User: What surface does this antibody Fv cover on its target, a putative hydrolase from Photorhabdus?

Target: MYRWYLEAKIVQDADRLDALGAIGIARCIQVGMTFNSQLYSEIDPFCVDRIPDDKMYIVDHFYTKLFQLPETMLTEAGKNEASKRVLYMSGYLAQLNSEIQ

Starting design: VH: QVHLVQSGSELKKPGASVKVSCKASGYTSKIYKIKWVRQAPGQGLEWMGWIKKKNRESAYAQGFTGRFVFSLDTSVDTAFLEISSLKTEDTGIYYCATNYRDLSPDNPDPLGIRDVWGRGTLVTVSS VL: QSVLTQPPSASGTPGQSVNISCSGSSSEIGDAYVYWYQQLPGTAPKLLIYRDDQRASGVPDRFSGSKSDTSASLAISGLRSEDEADYYCATWGDSTHSMLFGGGTKLTVL

The two are predicted to dock like this:
Amino acid sequence: MYRWYLEAKIVQDADRLDALGAIGIARCIQVGMTFNSQLYSEIDPFCVDRIPDDKMYIVDHFYTKLFQLPETMLTEAGKNEASKRVLYMSGYLAQLNSEIQ
Amino acid sequence: QVHLVQSGSELKKPGASVKVSCKASGYTSKIYKIKWVRQAPGQGLEWMGWIKKKNRESAYAQGFTGRFVFSLDTSVDTAFLEISSLKTEDTGIYYCATNYRDLSPDNPDPLGIRDVWGRGTLVTVSS
Amino acid sequence: QSVLTQPPSASGTPGQSVNISCSGSSSEIGDAYVYWYQQLPGTAPKLLIYRDDQRASGVPDRFSGSKSDTSASLAISGLRSEDEADYYCATWGDSTHSMLFGGGTKLTVL
Repeated sequence: MYRWYLEAKIVQDADRLDALGAIGIARCIQVGMTFNSQLYSEIDPFCVDRIPDDKMYIVDHFYTKLFQLPETMLTEAGKNEASKRVLYMSGYLAQLNSEIQ
Repeated sequence: QVHLVQSGSELKKPGASVKVSCKASGYTSKIYKIKWVRQAPGQGLEWMGWIKKKNRESAYAQGFTGRFVFSLDTSVDTAFLEISSLKTEDTGIYYCATNYRDLSPDNPDPLGIRDVWGRGTLVTVSS
Repeated sequence: QSVLTQPPSASGTPGQSVNISCSGSSSEIGDAYVYWYQQLPGTAPKLLIYRDDQRASGVPDRFSGSKSDTSASLAISGLRSEDEADYYCATWGDSTHSMLFGGGTKLTVL
């Protein structure tokens, strides 16, 4: 009985993890292309002043949804892996920042 | 980690010009734009505008579109505010400021924003 | 040019609470992020609250922000003498790419 509740938590965490890390970046870009979104705002690429608009800008989705996912994990192992994948995605944004300056 | 160091006080006569500097130090690759704010003596904060590091794009608030010029010298990570044809009502403290996301791998809060101000430059315009 | 409306002064006694209001249109407040700055005498402004209700790093939890469609409020509980300062609200206009400051409130702790 308790074991299948744990298995359900693991499955849910695994599903959310697919939105993060290298695969998560790729999926975010693919979805953005479907909506004809721009990669980032020329005025404020990392939503420092403006309210994020993740229908218009792909990078905005990192801030409106993806970076909040570690707190939604149901298992400690899922939370740890999610946090690791978020750090990778921050590294992607740091590299992007250096290229667009 | 970013610091903004502004040039010292200026005493000028009406009709002169002044150039205030704002030197960024620390991890300056994080800086995207520099904002300028004026504070006349005993008055509130007044938005002047900003200059973007990329392409030197600028925006000026109403009332600052004429005699006020923002510029950047990225070789020394320094922003400048130049005021020409100084008037006595230009007397005040001029602040530079920036805000940014700390995207370093050591930062556990990718949602966080850093806000940094210079200490201000007093410009006094009197006869 | 528009200025967000703040009372020019506010006061309280040590240990009590005070609210500082900031009023404007729905486009100036409801549709924008609200920021609060503290300016101690002779110093540069310091960010207290960003994005309506988020405390900046190092800001005590006795400072809090809230917002409605046309107003915002900075609440300071457990007042201390070091809270005596000028307080400014500000909003960022996405369409104008500019910041709009309030007129400022001088807080006196009696």

Model: It covers a loop running from Tyr40 to Pro52, which mixes charged and hydrophobic side chains, and a helical surface that includes Tyr63, Phe67, Val86, Leu93 and Asn97. All structures and binding outcomes here are predictions, with no measured affinities behind them. Binder residues carry VH or VL and are numbered sequentially along each chain; residues without a prefix are the target's.

User: What does VH Arg101Tyr do in CDR-H3?

Model: It brings a large predicted loss against the starting design. The arginine hydrogen-bonds to the backbone of Phe46 and Cys47 and lies against Phe46 and Tyr63. With tyrosine, the complex cannot be placed reliably. A rigid phenol probably cannot reproduce the reach and hydrogen bonding of arginine.

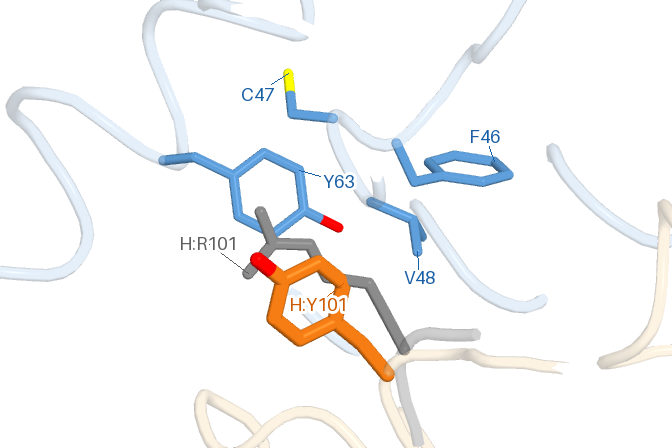
VH Arg101Tyr near target Phe46, Cys47 and Tyr63, with the old side chain gray, the new one orange and target residues blue. The close-ups each come from a single predicted structure, whose polar contacts are dashed; the text goes by what most predictions agree on, which may be fewer bonds.

User: And VH Lys35Arg, in CDR-H1?

Model: Predicted binding is essentially unchanged. Both side chains form a salt bridge with Asp49, so either shape of positive charge seems to serve. The starting design remains the running best.

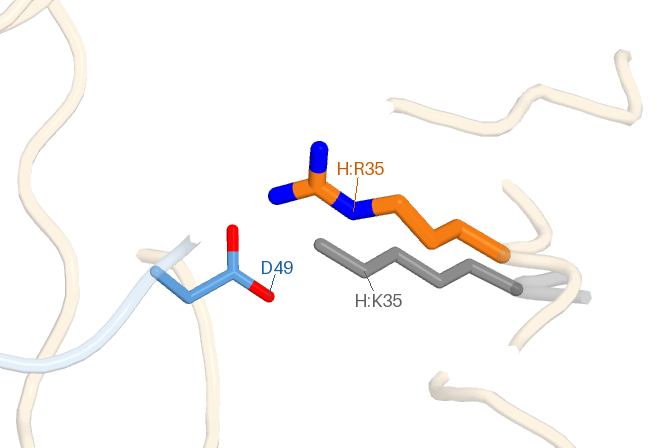
VH Lys35Arg beside target Asp49.

User: How does VH Ser29Asp + VH Asn107Asp fare, in CDR-H1 and CDR-H3?

Model: There is no appreciable predicted change, and the pair is set aside. VH position 29 bonds to Asn97 through its backbone, which aspartate can do as well as serine. VH position 107 gives up only a faint touch on Leu87, while VH Leu103 picks up contact with Asn97.

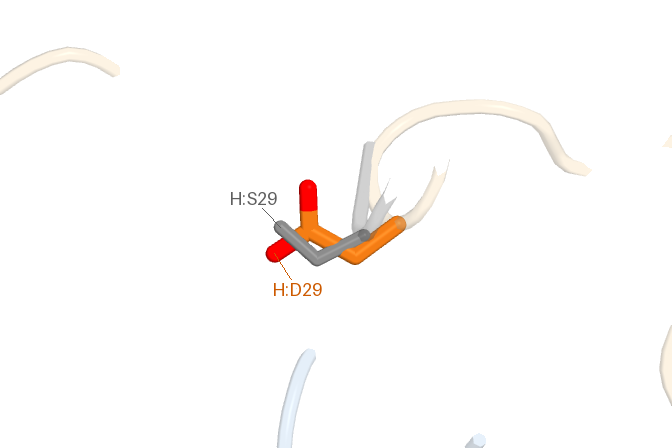
VH Ser29Asp, with no target residue near enough to draw.

User: What about VH Pro110Leu, in CDR-H3?

Model: This candidate comes out level in the predictions, so proline stays. Proline rests against Phe67 and Val86; leucine keeps both and reaches Ser90. The patch appears to accept either nonpolar side chain without rewarding the extra reach.

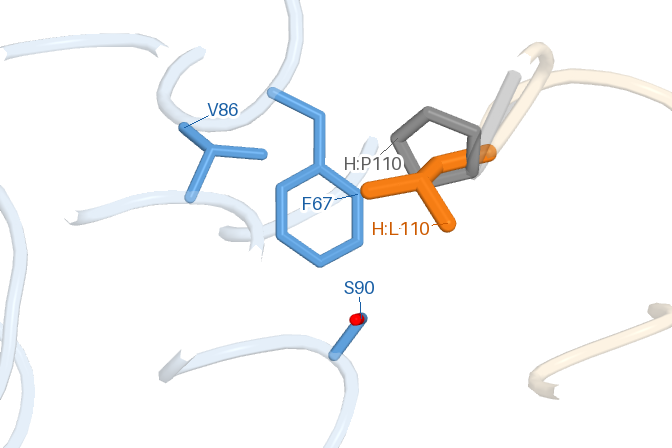
VH Pro110Leu with target Phe67, Val86 and Ser90.

User: And VH Pro110Glu at the same spot?

Model: That is a predicted loss. Glutamate still meets Phe67 but leaves Val86. Elsewhere, VH Ser104 gains a backbone hydrogen bond to Ser90 and VH Ser29 loses its bond to Asn97. Since leucine is tolerated, the likely cost is putting a charge against a hydrophobic patch.

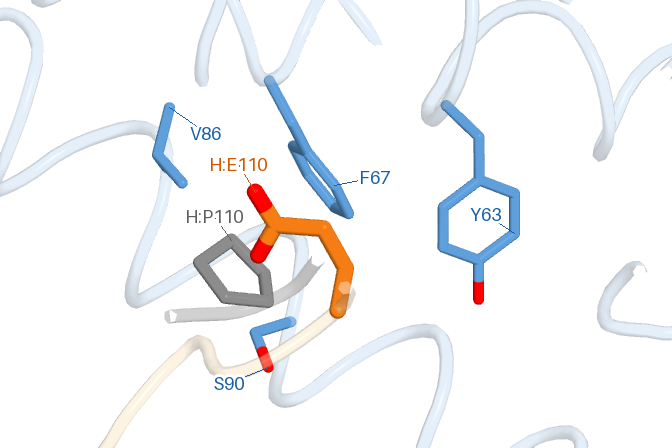
VH Pro110Glu with target Tyr63, Phe67, Val86 and Ser90.

User: What happens with VH Ile31Thr, in CDR-H1?

Model: The prediction hardly moves, and the replacement is not kept. Isoleucine only grazes Gln101, and threonine has no lasting contact. The bond from VH Ser29 to Asn97 disappears here too, suggesting that it is dispensable.

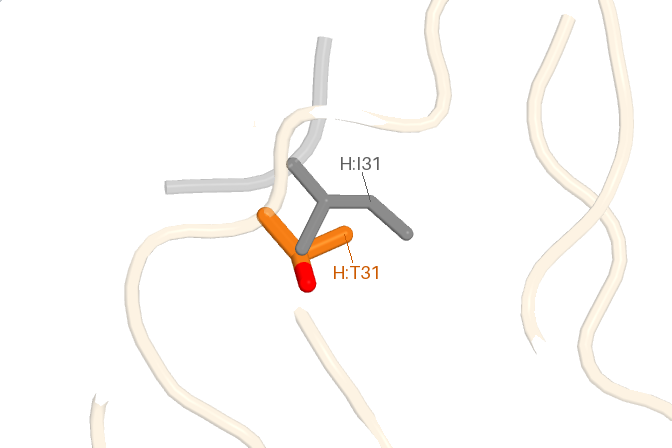
VH Ile31Thr, with no target residue close enough to show.

User: How about VH Ile113Thr, in CDR-H3?

Model: Predicted binding holds steady, leaving the running best as it is. Both residues sit against Val48. Threonine is branched like isoleucine and retains a methyl group, which may be all this contact needs.

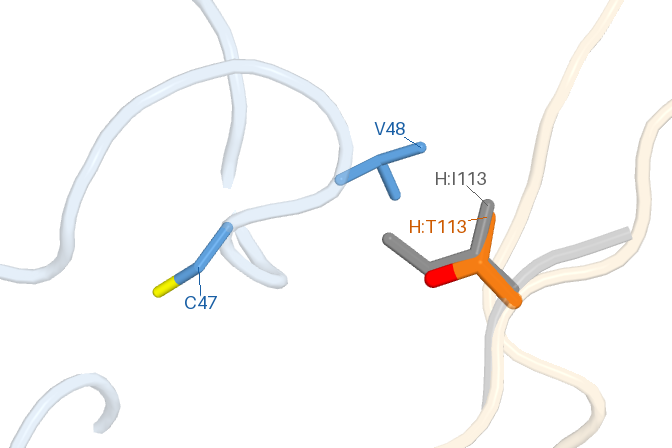
VH Ile113Thr next to target Cys47 and Val48.

User: What comes of VH Lys30Arg + VL Asp31Ala, in CDR-H1 and CDR-L1?

Model: Neither a gain nor a loss is predicted, and neither replacement is adopted. Before and after, VH position 30 just brushes Asn97 and VL position 31 just brushes Ile51. Such marginal contacts probably leave the side chains free to vary.

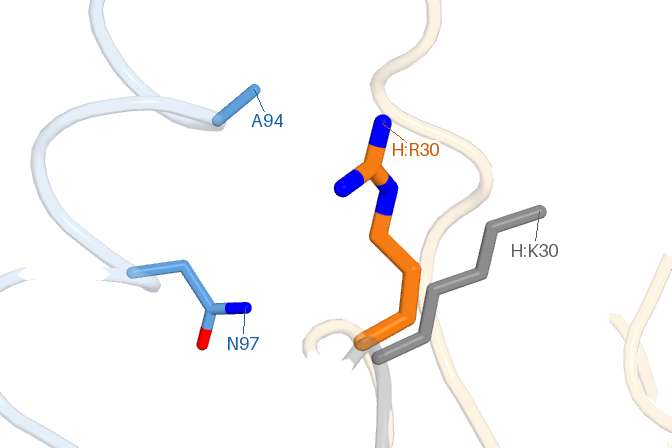
VH Lys30Arg near target Ala94 and Asn97.

User: And VH Tyr32Asp + VH Tyr100Ala, in CDR-H1 and CDR-H3?

Model: The pair gives a predicted loss. VH Tyr32 hydrogen-bonds to the Glu42 backbone and lies against Ile43 and Pro45, whereas aspartate merely skims Ile43. VH position 100 stays at the fringe of Val48. VH Ser29, VH Lys52 and VH Lys54 lose contacts with Asn97, Glu42 and Gln101 respectively, though VL Arg51 gains a bond to the Arg50 backbone. A negative charge near Glu42 and Asp44 may be unwelcome, but the two replacements cannot be judged separately.

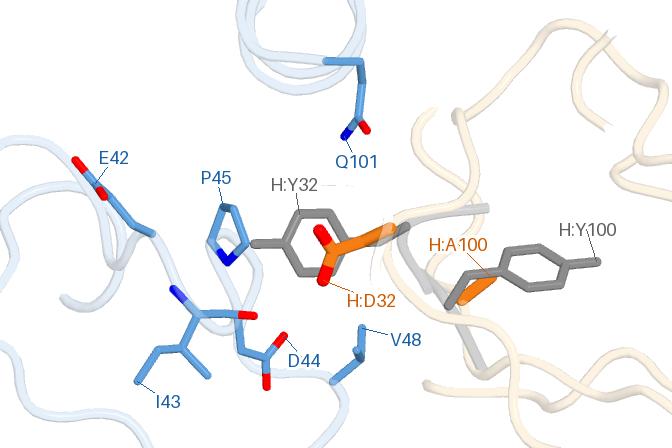
VH Tyr32Asp + VH Tyr100Ala with target Glu42, Ile43, Asp44, Pro45 and Val48.

User: What does VH Tyr32Asn do alone?

Model: It leaves predicted binding about where it was, so tyrosine stays for now. Asparagine trades the ring's contacts with Glu42, Ile43 and Pro45 for a hydrogen bond to Gln101. The ring thus seems replaceable, which points to the charge or to VH Tyr100Ala as the previous candidate's problem.

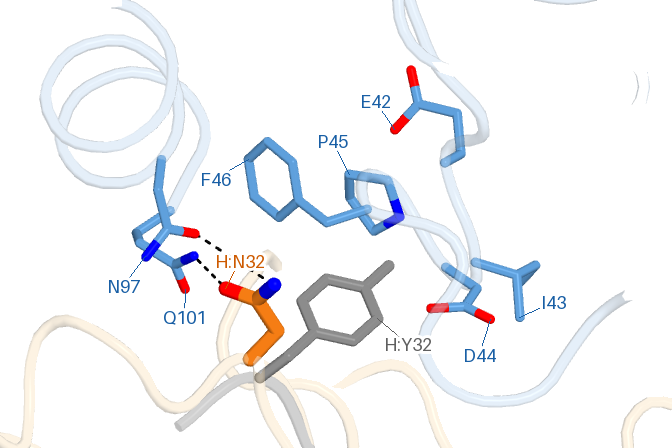
VH Tyr32Asn among target Glu42, Ile43, Pro45 and Gln101.

User: What about VH Ile31Arg + VH Leu103Ser, in CDR-H1 and CDR-H3?

Model: The predicted loss is large. VH Ile31 has only its slight contact with Gln101, while VH Leu103 nestles against Leu93 and Ala94; with both replaced, no dependable binding arrangement emerges. Removing the leucine's hydrophobic contact is a plausible cause, although tolerating threonine at VH position 31 does not clear a long, charged arginine.

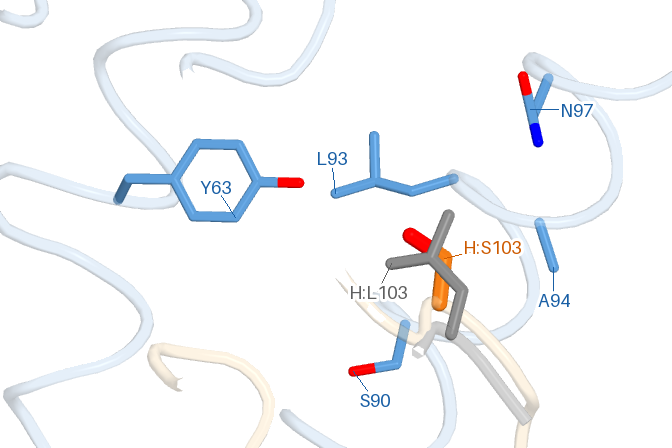
VH Leu103Ser facing target Ser90, Leu93, Ala94 and Asn97.

User: How does VL Gly93Ile fare, in CDR-L3?

Model: It yields a predicted gain and becomes the running best. Neither glycine nor isoleucine holds a contact with the target. The new contacts are elsewhere: VH Tyr32 meets Ile100, VH Trp50 meets Ile43, and VH Lys33 hydrogen-bonds to the Ile43 backbone. Isoleucine may stiffen its loop or adjust how the chains sit together, but the contacts do not establish a mechanism.

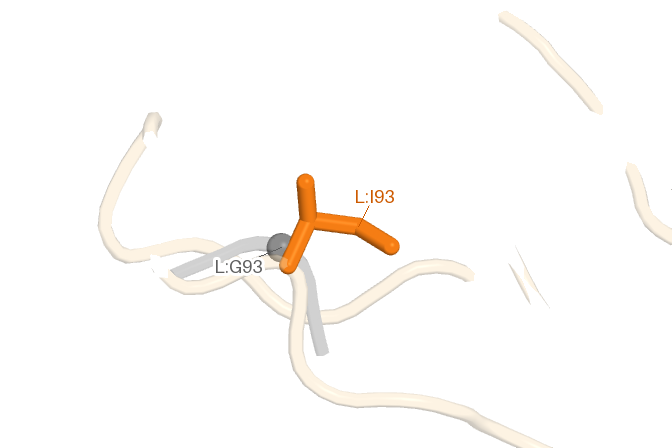
VL Gly93Ile, with no target residue within drawing range.

User: On that background, what does VH Glu57Met + VH Asn99Ile do, in CDR-H2 and CDR-H3?

Model: A large loss is predicted. VH Glu57 scarcely reaches Ile43, but VH Asn99 lies against Val48 and hydrogen-bonds to Asp49. The candidate has no trustworthy modelled placement. Isoleucine cannot donate that side-chain bond and might leave Asp49 poorly satisfied, though the methionine could also contribute.

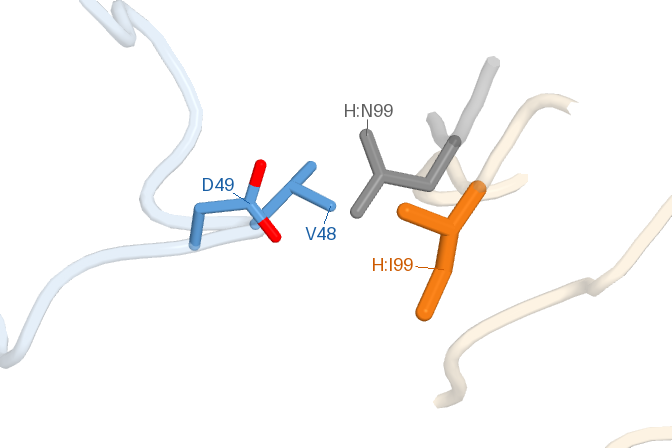
VH Asn99Ile beside target Val48 and Asp49.

User: And VL Asp94Asn, in CDR-L3?

Model: It is a tie with the running best in predicted binding, so aspartate stays. Contact with Arg50 gives way to a hydrogen bond to the Ile51 backbone. The negative charge therefore seems unnecessary, even beside an arginine.

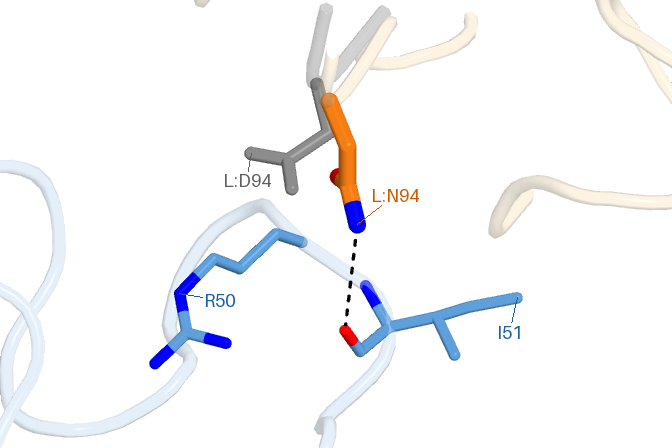
VL Asp94Asn with target Arg50 and Ile51.

User: What of VH Glu57Trp + VH Asn99Tyr?

Model: This also produces a large predicted loss. No credible pose is found to succeed the old contacts with Ile43, Val48 and Asp49. Tyrosine can donate a hydrogen bond, but is probably too long to do so from asparagine's place. Both candidates suggest a need for a small polar residue at VH position 99, yet both alter VH position 57 as well.

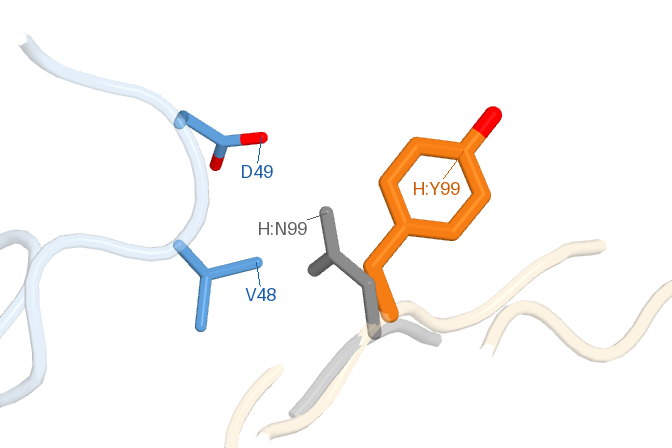
VH Asn99Tyr beside target Val48 and Asp49.

User: How about VH Lys33Leu + VH Lys53Arg, in CDR-H1 and CDR-H2?

Model: The predictions show no real difference, and both lysines stay. Leucine forfeits the salt bridge to Asp49 and the bond to the Ile43 backbone, keeping only a glancing touch on Ile43. Arginine turns a faint contact with Gln101 into a hydrogen bond; VH Ser29 also bonds to Gln101, and VH Arg101 meets Val48. These additions may compensate, or VH Lys35 may be enough to balance the charge of Asp49.

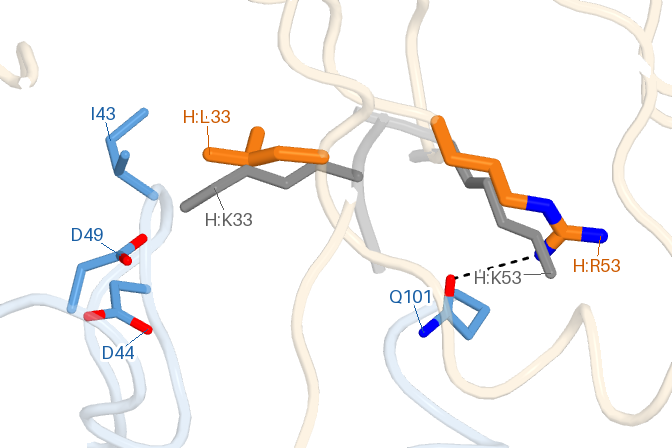
VH Lys33Leu + VH Lys53Arg with target Ile43, Asp49 and Gln101.

User: What happens with VH Tyr32Asn + VL Asp31Gly?

Model: Together they make a predicted gain, and this candidate takes over as the running best. Asparagine hydrogen-bonds to Asn97 in place of tyrosine's contacts with Glu42, Pro45 and Ile100. Glycine, like aspartate, hardly meets Ile51, and VL Tyr35 loses some packing against Asp49. VH Tyr32Asn alone is neutral in the starting design, so the benefit could come from the glycine, the pairing or the VL Ile93 background. The contacts do not settle it.

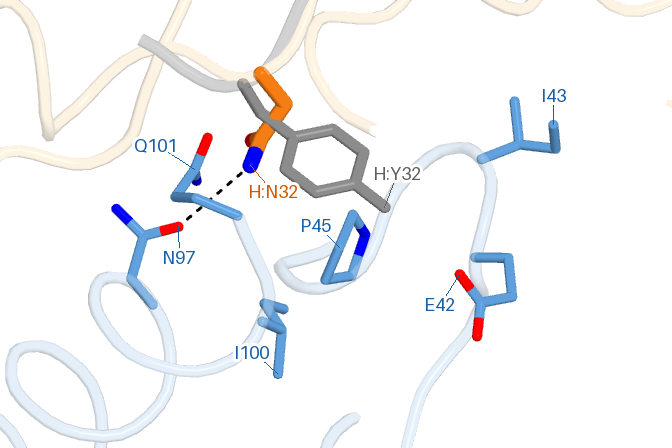
VH Tyr32Asn with target Glu42, Pro45, Asn97 and Ile100.

User: And VH Glu57Asp + VL Met99Tyr, in CDR-H2 and CDR-L3?

Model: Predicted binding stays much the same, so the pair is not carried forward. Aspartate drops the faint contact with Ile43. Tyrosine presses against and hydrogen-bonds to Asp49, which methionine only grazes, and VL Tyr35 regains its packing there. However, VH Lys33 loses its bond to Ile43, VH Lys52 its salt bridge to Glu42, and VL Asp94 its contact with Arg50. The changes may simply cancel.

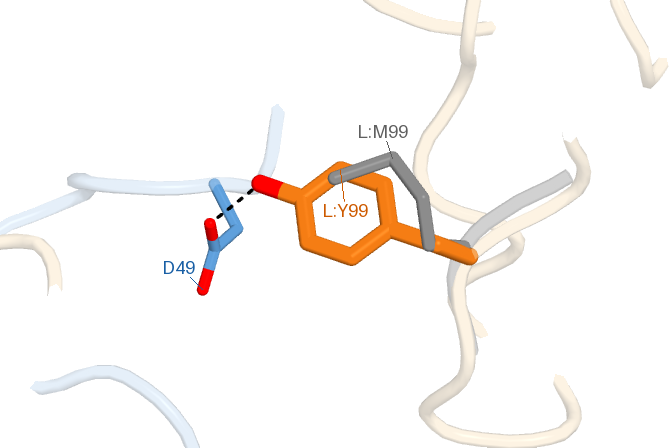
VL Met99Tyr beside target Asp49.

User: Which design is best overall?

Model: The one carrying VH Tyr32Asn + VL Asp31Gly + VL Gly93Ile. It shows a large predicted gain over the start, with moderate confidence in the modelled interface.

Final design: VH: QVHLVQSGSELKKPGASVKVSCKASGYTSKINKIKWVRQAPGQGLEWMGWIKKKNRESAYAQGFTGRFVFSLDTSVDTAFLEISSLKTEDTGIYYCATNYRDLSPDNPDPLGIRDVWGRGTLVTVSS VL: QSVLTQPPSASGTPGQSVNISCSGSSSEIGGAYVYWYQQLPGTAPKLLIYRDDQRASGVPDRFSGSKSDTSASLAISGLRSEDEADYYCATWIDSTHSMLFGGGTKLTVL

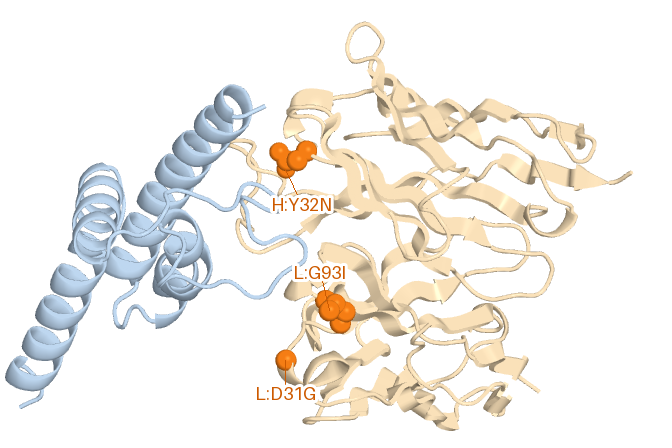
The whole final complex, with the target pale blue, the binder pale orange and side chains that differ from the start as orange spheres.

User: So what does this target want from a binder?

Model: The predictions favor polar, often positive partners for its loop. The clearest case is arginine at VH position 101, bonding to the backbone of Phe46 and Cys47. Asp49 is met by VH Lys33, by lysine or arginine at VH position 35, and by the small amide of VH Asn99. VH Lys52 and VH Lys54 pair with Glu42, while VL Tyr33, VL Tyr35 and VL Trp92 cover the stretch from Val48 to Pro52, though none of these is varied.

On the helices, the predictions favor nonpolar side chains: VH Leu103 against Leu93 and Ala94, proline or leucine at VH position 110 against Phe67 and Val86, and VH Leu111 against Tyr63 and Phe67. They also favor VL Ile93, which acts without direct contact, and VH Asn32 together with VL Gly31.

They argue against tyrosine at VH position 101 and glutamate at VH position 110. On the weaker evidence of paired replacements, they also discourage bulky or hydrophobic residues at VH position 99, serine at VH position 103 and aspartate at VH position 32.